# Nanobody variants against a YceI-like protein

The target was the lipid/polyisoprenoid-binding YceI-like domain-containing protein from Actinomycetes.

Target sequence: MSTIQIASGQYTLDPVRSTVGFQRKTFWGLMAVKGVFGSVEGRGTVDADGTAEGGLVVDVTSIDSKHTKRDTHLRSKDMLDAESFPKITFDAERITPTGSSTAEVEGRLTVRGTSRKLSYPVSFKKQGTDAVVLRGAVTIDPAQFGLKNPLGMMKGPAVIDLDLRFTA

Starting nanobody sequence: EVQLVESGGGLVQPGGSLTLSCAASGFTVSEYPNAWYRQAPGKKRELVAGVVSDGSTKYMDSVKGRFTISRDNAKNSVYLQMNSLRAEDTAVYYCAAVDPEDPFPFYWGQGTLVTVSS

A model of the two together, with the target as the first chain:
Amino acid sequence: MSTIQIASGQYTLDPVRSTVGFQRKTFWGLMAVKGVFGSVEGRGTVDADGTAEGGLVVDVTSIDSKHTKRDTHLRSKDMLDAESFPKITFDAERITPTGSSTAEVEGRLTVRGTSRKLSYPVSFKKQGTDAVVLRGAVTIDPAQFGLKNPLGMMKGPAVIDLDLRFTA
Amino acid sequence: EVQLVESGGGLVQPGGSLTLSCAASGFTVSEYPNAWYRQAPGKKRELVAGVVSDGSTKYMDSVKGRFTISRDNAKNSVYLQMNSLRAEDTAVYYCAAVDPEDPFPFYWGQGTLVTVSS
Repeated sequence: MSTIQIASGQYTLDPVRSTVGFQRKTFWGLMAVKGVFGSVEGRGTVDADGTAEGGLVVDVTSIDSKHTKRDTHLRSKDMLDAESFPKITFDAERITPTGSSTAEVEGRLTVRGTSRKLSYPVSFKKQGTDAVVLRGAVTIDPAQFGLKNPLGMMKGPAVIDLDLRFTA
Repeated sequence: EVQLVESGGGLVQPGGSLTLSCAASGFTVSEYPNAWYRQAPGKKRELVAGVVSDGSTKYMDSVKGRFTISRDNAKNSVYLQMNSLRAEDTAVYYCAAVDPEDPFPFYWGQGTLVTVSS
């Protein structure tokens, strides 16, 4: 028998064992681009009642879609504008358990200097005595953050895949 | 070394038809995504139709059902069949080829003018 409870306290993201991935359709919706951000940081606090809050910071210059010229374009002023906005942040204002291994995350995503409220479900799993893994898939509309779509190449939303390991 | 040459543009009445042709050299048309874009005066260049290597196609909503993109591998050419033409279809039409491993910049033709008289 096991009870999935996350010990109250402060947690730090393990950047080596955590992944922030992204994908979006391109070539007019007929193909996909996938990649990861190679540099992420994060913290969380679990309260005694099991709710939590925290944050995630992503270094835009660490974007890696496996194609050097595409990554240069993604960092450019038409897209993420890494020179002006080197960080993407998510401020998780409230994380509320919704089941024994699920939670609802509410917070603010800031991309390219624009902040939007965002709510999404995650799953979580205790690993050992001092670690928790959060997994989720978050759908966003990049146009709401000012990303351009030159020549109409991109289609539909971006999907952010989270696989985050936090340790106390 | 990639070259694209459009032809087939001209003046046509509303409701008429035209076939645009794009002769390619320096690559095999079946191996690169290809597209037709158009640019009306004072407007951005916009996608009309695209085709990727597996033959899947995409059309802008306003031309769906009226325009057809196709390829002829024996002639190494890409075509745009345009039917039921409207005044808003008036534009310079550009053939494009896209290296799927390095999609920016596109390879472009010089363009061919289509004028639909009102």

All structures and binding outcomes described here were computed by a model, and none was measured.

## CDR2 beside target W28 and L30

The first variant made the swap T57I in the binder's CDR2, where the threonine only grazed target L30. It came out ahead of the starting design in the prediction and became the baseline, the design on which further swaps were made. I57 still only grazed L30, while binder F104, in CDR3, gained a contact with target P150. Nothing at the swapped position clearly explained the gain.

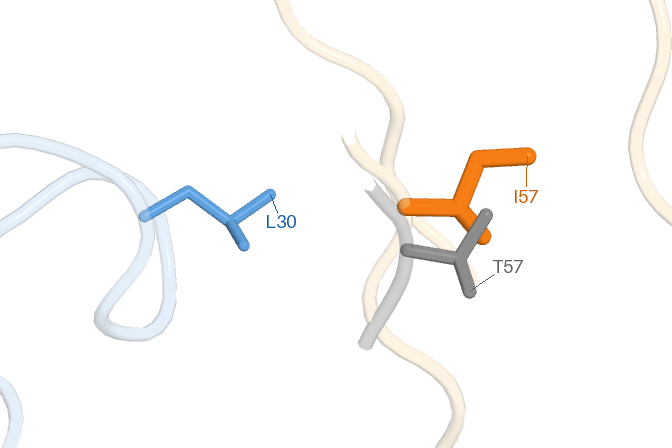
T57I beside target L30, with the old side chain in gray, the new one in orange and the target in blue. Throughout, dashed lines are the polar contacts of just the one model drawn; only those that persist from model to model count as bonds in the text.

K58A removed a lysine that lay against target W28 and L30, close to the positive charge of target K155. The swap was predicted to strengthen binding and was kept. A58 held on to L30 but no longer reached W28, so relief from charge repulsion probably outweighed the lost packing.

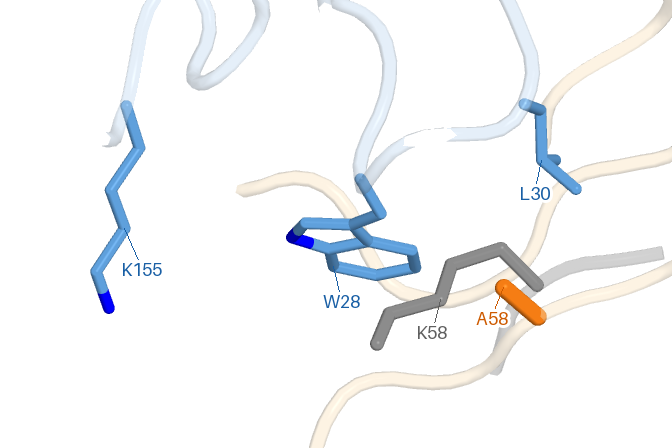
K58A with target W28, L30 and K155.

The next variant paired A58S, at the alanine touching target L30, with D99S, at a CDR3 aspartate that had no stable contact with the target. It was much less likely to bind, by the model, and was dropped. S58 kept the L30 contact and added a hydrogen bond to the backbone of target W28, while S99 stayed off the target. These contacts did not explain the loss. D99 may have supported the shape of CDR3, but neither swap was tested alone.

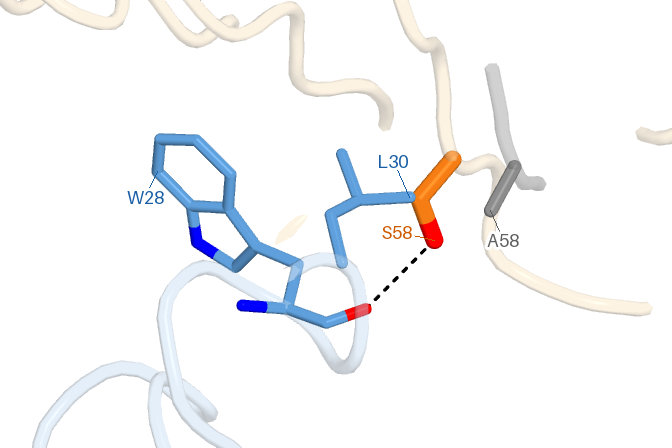
A58S with target W28 and L30.

## CDR loops around target F27 and M31

P100Y replaced a CDR3 proline that made no lasting contact with the target. The variant came out level in the prediction, so the baseline kept its proline. Y100 rested against target F27 and M31, and its backbone formed a hydrogen bond with target R70. An aromatic ring suits such nonpolar neighbors, but the loss of proline's rigidity may have offset the benefit.

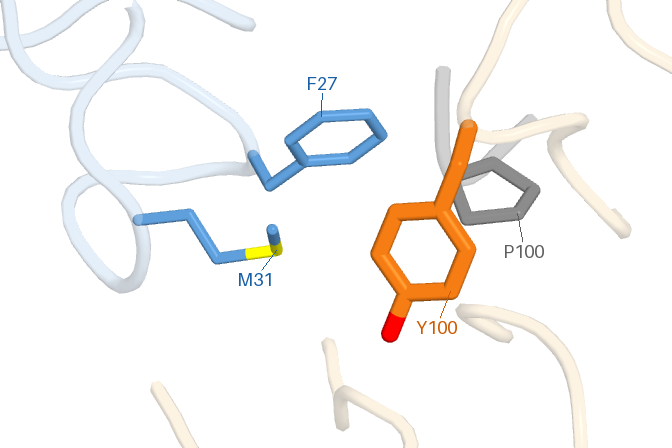
P100Y with target F27 and M31.

E31D in CDR1 and P105T in CDR3 were made together, at positions where neither old residue engaged the target. This variant was expected to be a stronger binder, and both swaps entered the baseline. Neither new residue made a stable contact either. Any benefit was presumably indirect, and this comparison could not assign it to one swap.

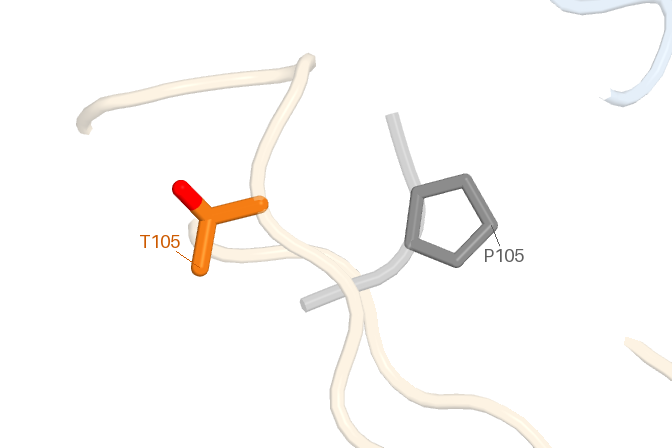
P105T, with the old binder laid onto the new pose and no target residue close enough to draw.

V98L lengthened a CDR3 side chain that sat against target F27, W28 and M153. Predicted binding was essentially unchanged, and valine stayed. L98 touched the same residues, which suggested that this hydrophobic patch had room for an extra carbon but gained little from it.

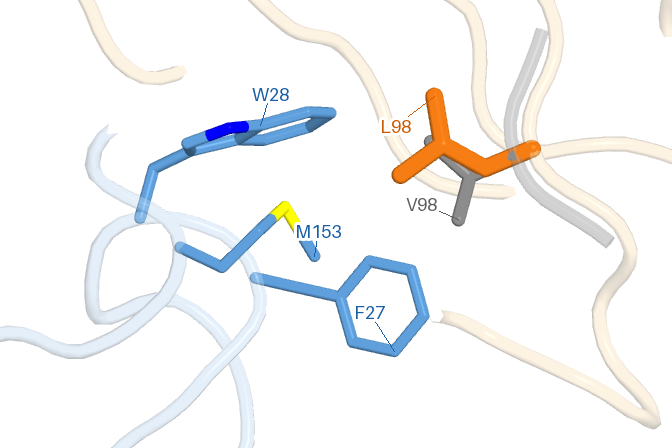
V98L with target F27, W28 and M153.

P100Y was then tried on the updated baseline, where the proline still had no regular partner on the target. It was expected neither to help nor to hurt and was not kept. The tyrosine again met target F27 and M31, while binder V52 lost its contact with F27, so one contact may simply have been traded for another.

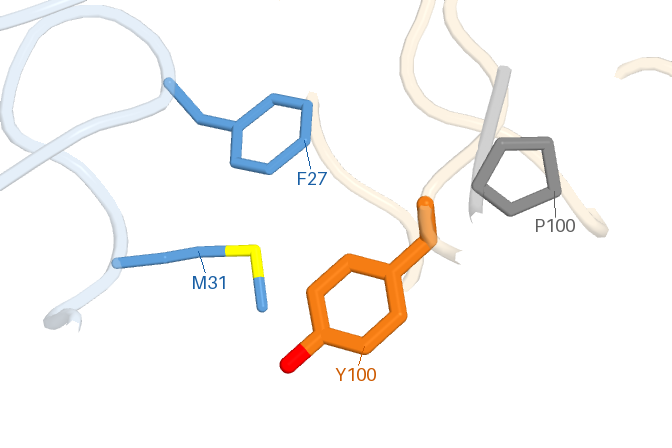
P100Y beside target F27 and M31.

D31E restored the original glutamate in CDR1, replacing an aspartate that did not engage the target. The variant was about as likely to bind as the baseline, by the model, and D31 remained. E31 made no stable contact either. The length of this acidic side chain seemed to matter little, which pointed toward P105T as the likelier contributor in the earlier pair.

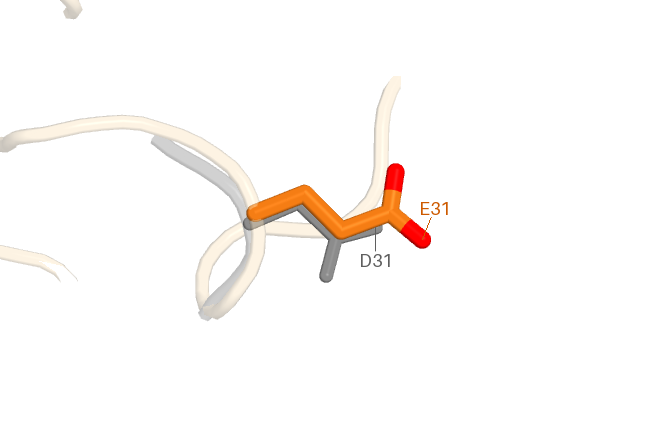
D31E, with no target residue near enough to draw.

V52I enlarged a CDR2 residue that touched target F27, L30 and M31. It came out even with the baseline in the prediction and was set aside. I52 had the same partners, so valine probably already supplied the nonpolar surface that this spot could use.

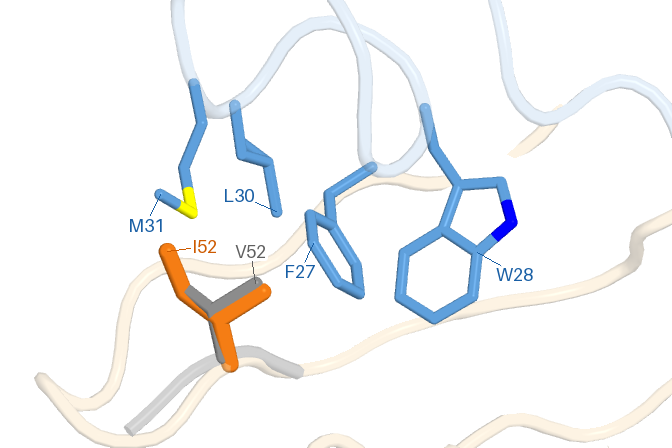
V52I with target F27, W28, L30 and M31.

D31E and P100Y were next combined, replacing two binder residues that lacked lasting target contacts. The pair was predicted to leave binding about where it was, and neither swap was carried forward. E31 stayed clear of the target and Y100 lay against target F27 and M31, in line with what each swap had done alone.

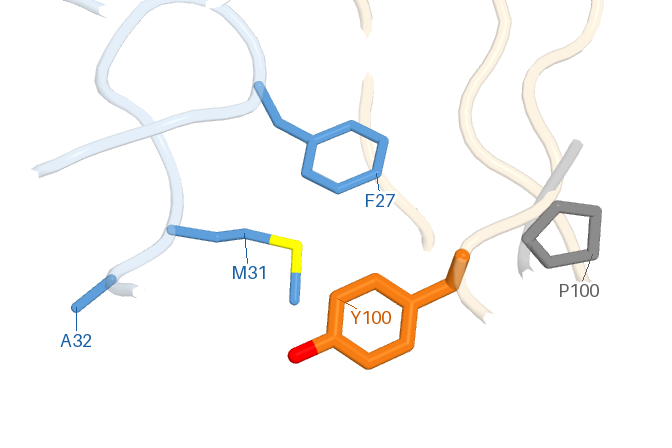
P100Y with target F27, M31 and A32.

## CDR3 beside target H67 and H73

E101Q removed the charge from a binder residue whose backbone formed a hydrogen bond with target H67. No real change in binding was predicted, and the baseline kept E101. Q101 made the same bond, as might be expected when an interaction uses the main chain and leaves the side chain free to vary.

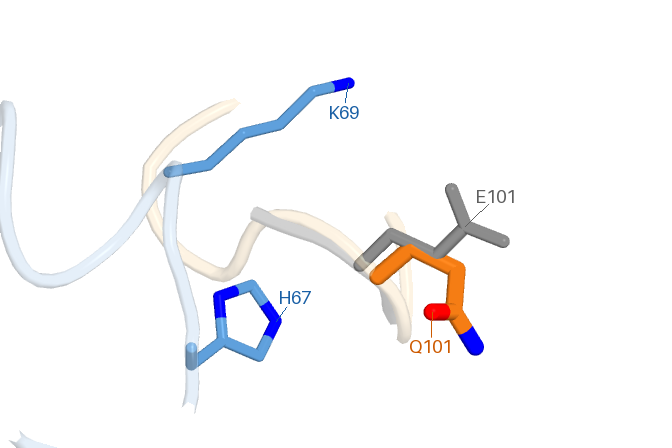
E101Q with target H67 and K69.

F104H altered a CDR3 ring that, in this baseline, touched target H73 and M154. The variant was expected to bind about equally well and was not adopted. H104 stayed against H73 but lost M154. A smaller, more polar ring seemed an adequate substitute, perhaps because it preserved the flat shape.

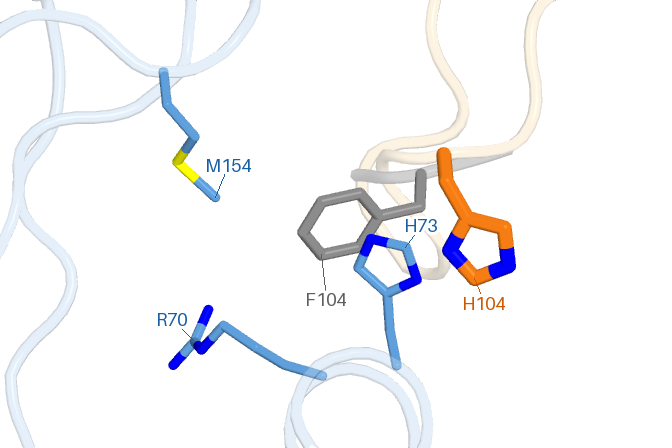
F104H with target R70, H73 and M154.

## The CDR2 face near target L30 and K155

G50W and S56I were introduced together in CDR2, where the glycine had only brushed target W28 and L30 and the serine had rested on L30. The variant came out far behind in the prediction and was discarded. The model could not place it on the target with confidence, so no new contacts could be read. A tryptophan in place of glycine may have crowded the target loop, although the effect of S56I could not be separated.

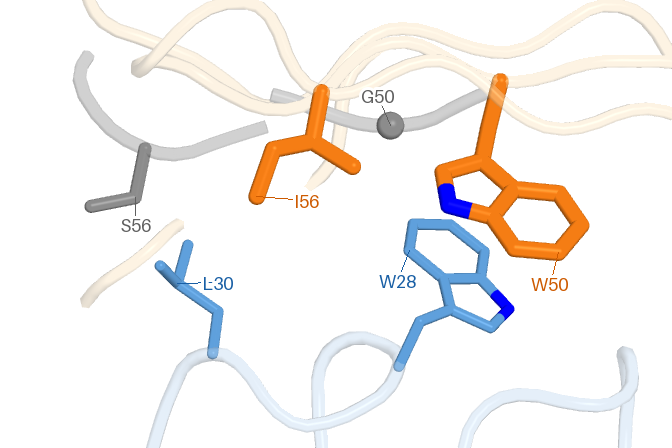
G50W and S56I with target W28 and L30.

A58E put a negative charge where the binder's alanine touched target L30. By the model, the variant was no more or less likely to bind, and alanine was retained. E58 reached both target W28 and L30 and formed a salt bridge with target K155. The cost of stripping water from the charges and ordering a flexible side chain may have canceled these gains. Taken with K58A, this suggested that removing the repulsion mattered more than adding an attraction.

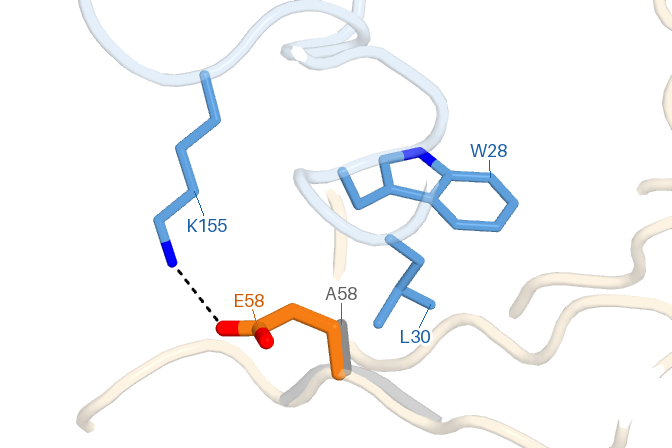
A58E with target W28, L30 and K155.

## CDR1 and CDR3 against the target's hydrophobic loops

Another variant combined P33A, P100Y and T105P. Binder P33, in CDR1, had lain against target F27 and W28, while P100 and T105 had no stable target contacts. The combination was predicted to strengthen binding and became the baseline.

A33 kept the contacts with F27 and W28, Y100 met target F27 and M31, and the restored P105 stayed off the target. Elsewhere, binder E101 gained a hydrogen bond to target H67, and binder F104 left target H73 and picked up target M153. Moving the prolines may have let the loops settle differently. P100Y alone had made no clear difference, and the other two swaps were not isolated on this baseline, so no single swap could take the credit.

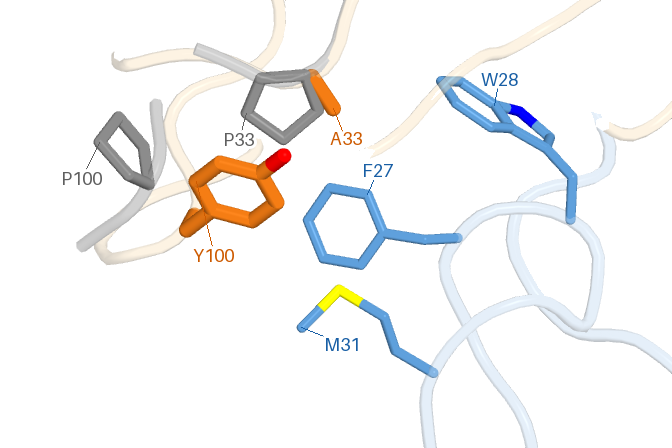
P33A and P100Y with target F27, W28 and M31.

F104V shortened the CDR3 side chain that now lay on target P150 and M153. This variant was expected to be a weaker binder, so phenylalanine stayed. V104 touched target H73 and no longer reached P150 or M153. Since histidine had been tolerated on an earlier baseline, the position probably needed the reach or flatness of a ring more than hydrophobicity alone.

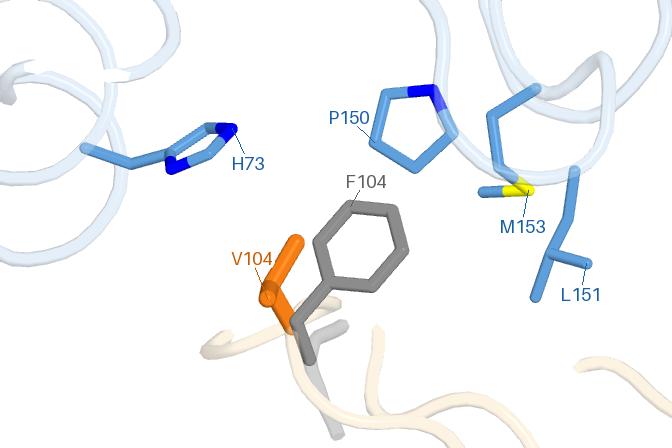
F104V with target H73, P150, L151 and M153.

## The whole interface

The best design overall was the variant that introduced P33A, P100Y and T105P. It differed from the start by E31D, P33A, T57I, K58A and P100Y, and it came out far ahead of the start in the prediction, with a confidently modeled interface.

Final sequence: EVQLVESGGGLVQPGGSLTLSCAASGFTVSDYANAWYRQAPGKKRELVAGVVSDGSIAYMDSVKGRFTISRDNAKNSVYLQMNSLRAEDTAVYYCAAVDYEDPFPFYWGQGTLVTVSS

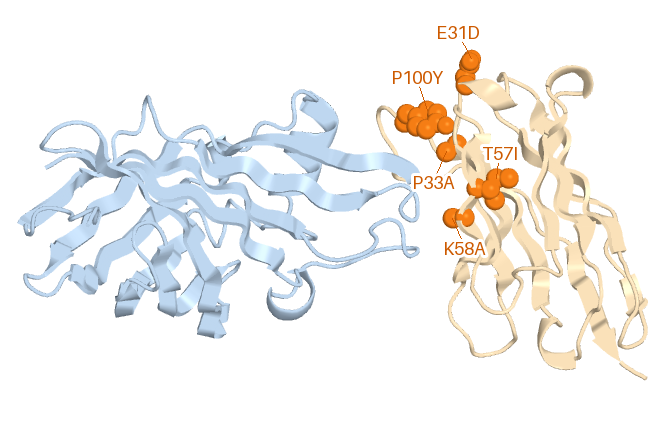
The final complex, with the target in pale blue, the binder in pale orange and the side chains that differ from the start as orange spheres.

The predictions favored a largely nonpolar binder surface spread across two stretches of the target. Target F27, W28, L30 and M31 were covered by binder A33, A35, L47, V52, S56, A58, V98, Y100 and P103. Target P150, L151 and M153 were met by the binder aromatics F104, F106 and W108. Binder Y37 linked the two stretches through hydrogen bonds to target W28 and the backbone of target L151. At the polar edge, binder E101 formed hydrogen bonds with target H67, and binder D102 made a salt bridge with target K69. Several of these positions, including all the framework ones, were never varied, so their roles rested on the modeled structure alone.

Among the tested positions, the model preferred alanine or glutamate to lysine at binder position 58, isoleucine to threonine at 57, and a ring at 104. Valine was enough at 52 and 98, and 101 did not need its charge. Alanine at 33 and tyrosine at 100 were favored only as part of a combination. The predictions argued against a positive charge near target K155, a short branched residue at 104, added bulk at 50 and 56 together, and serines at both 58 and 99.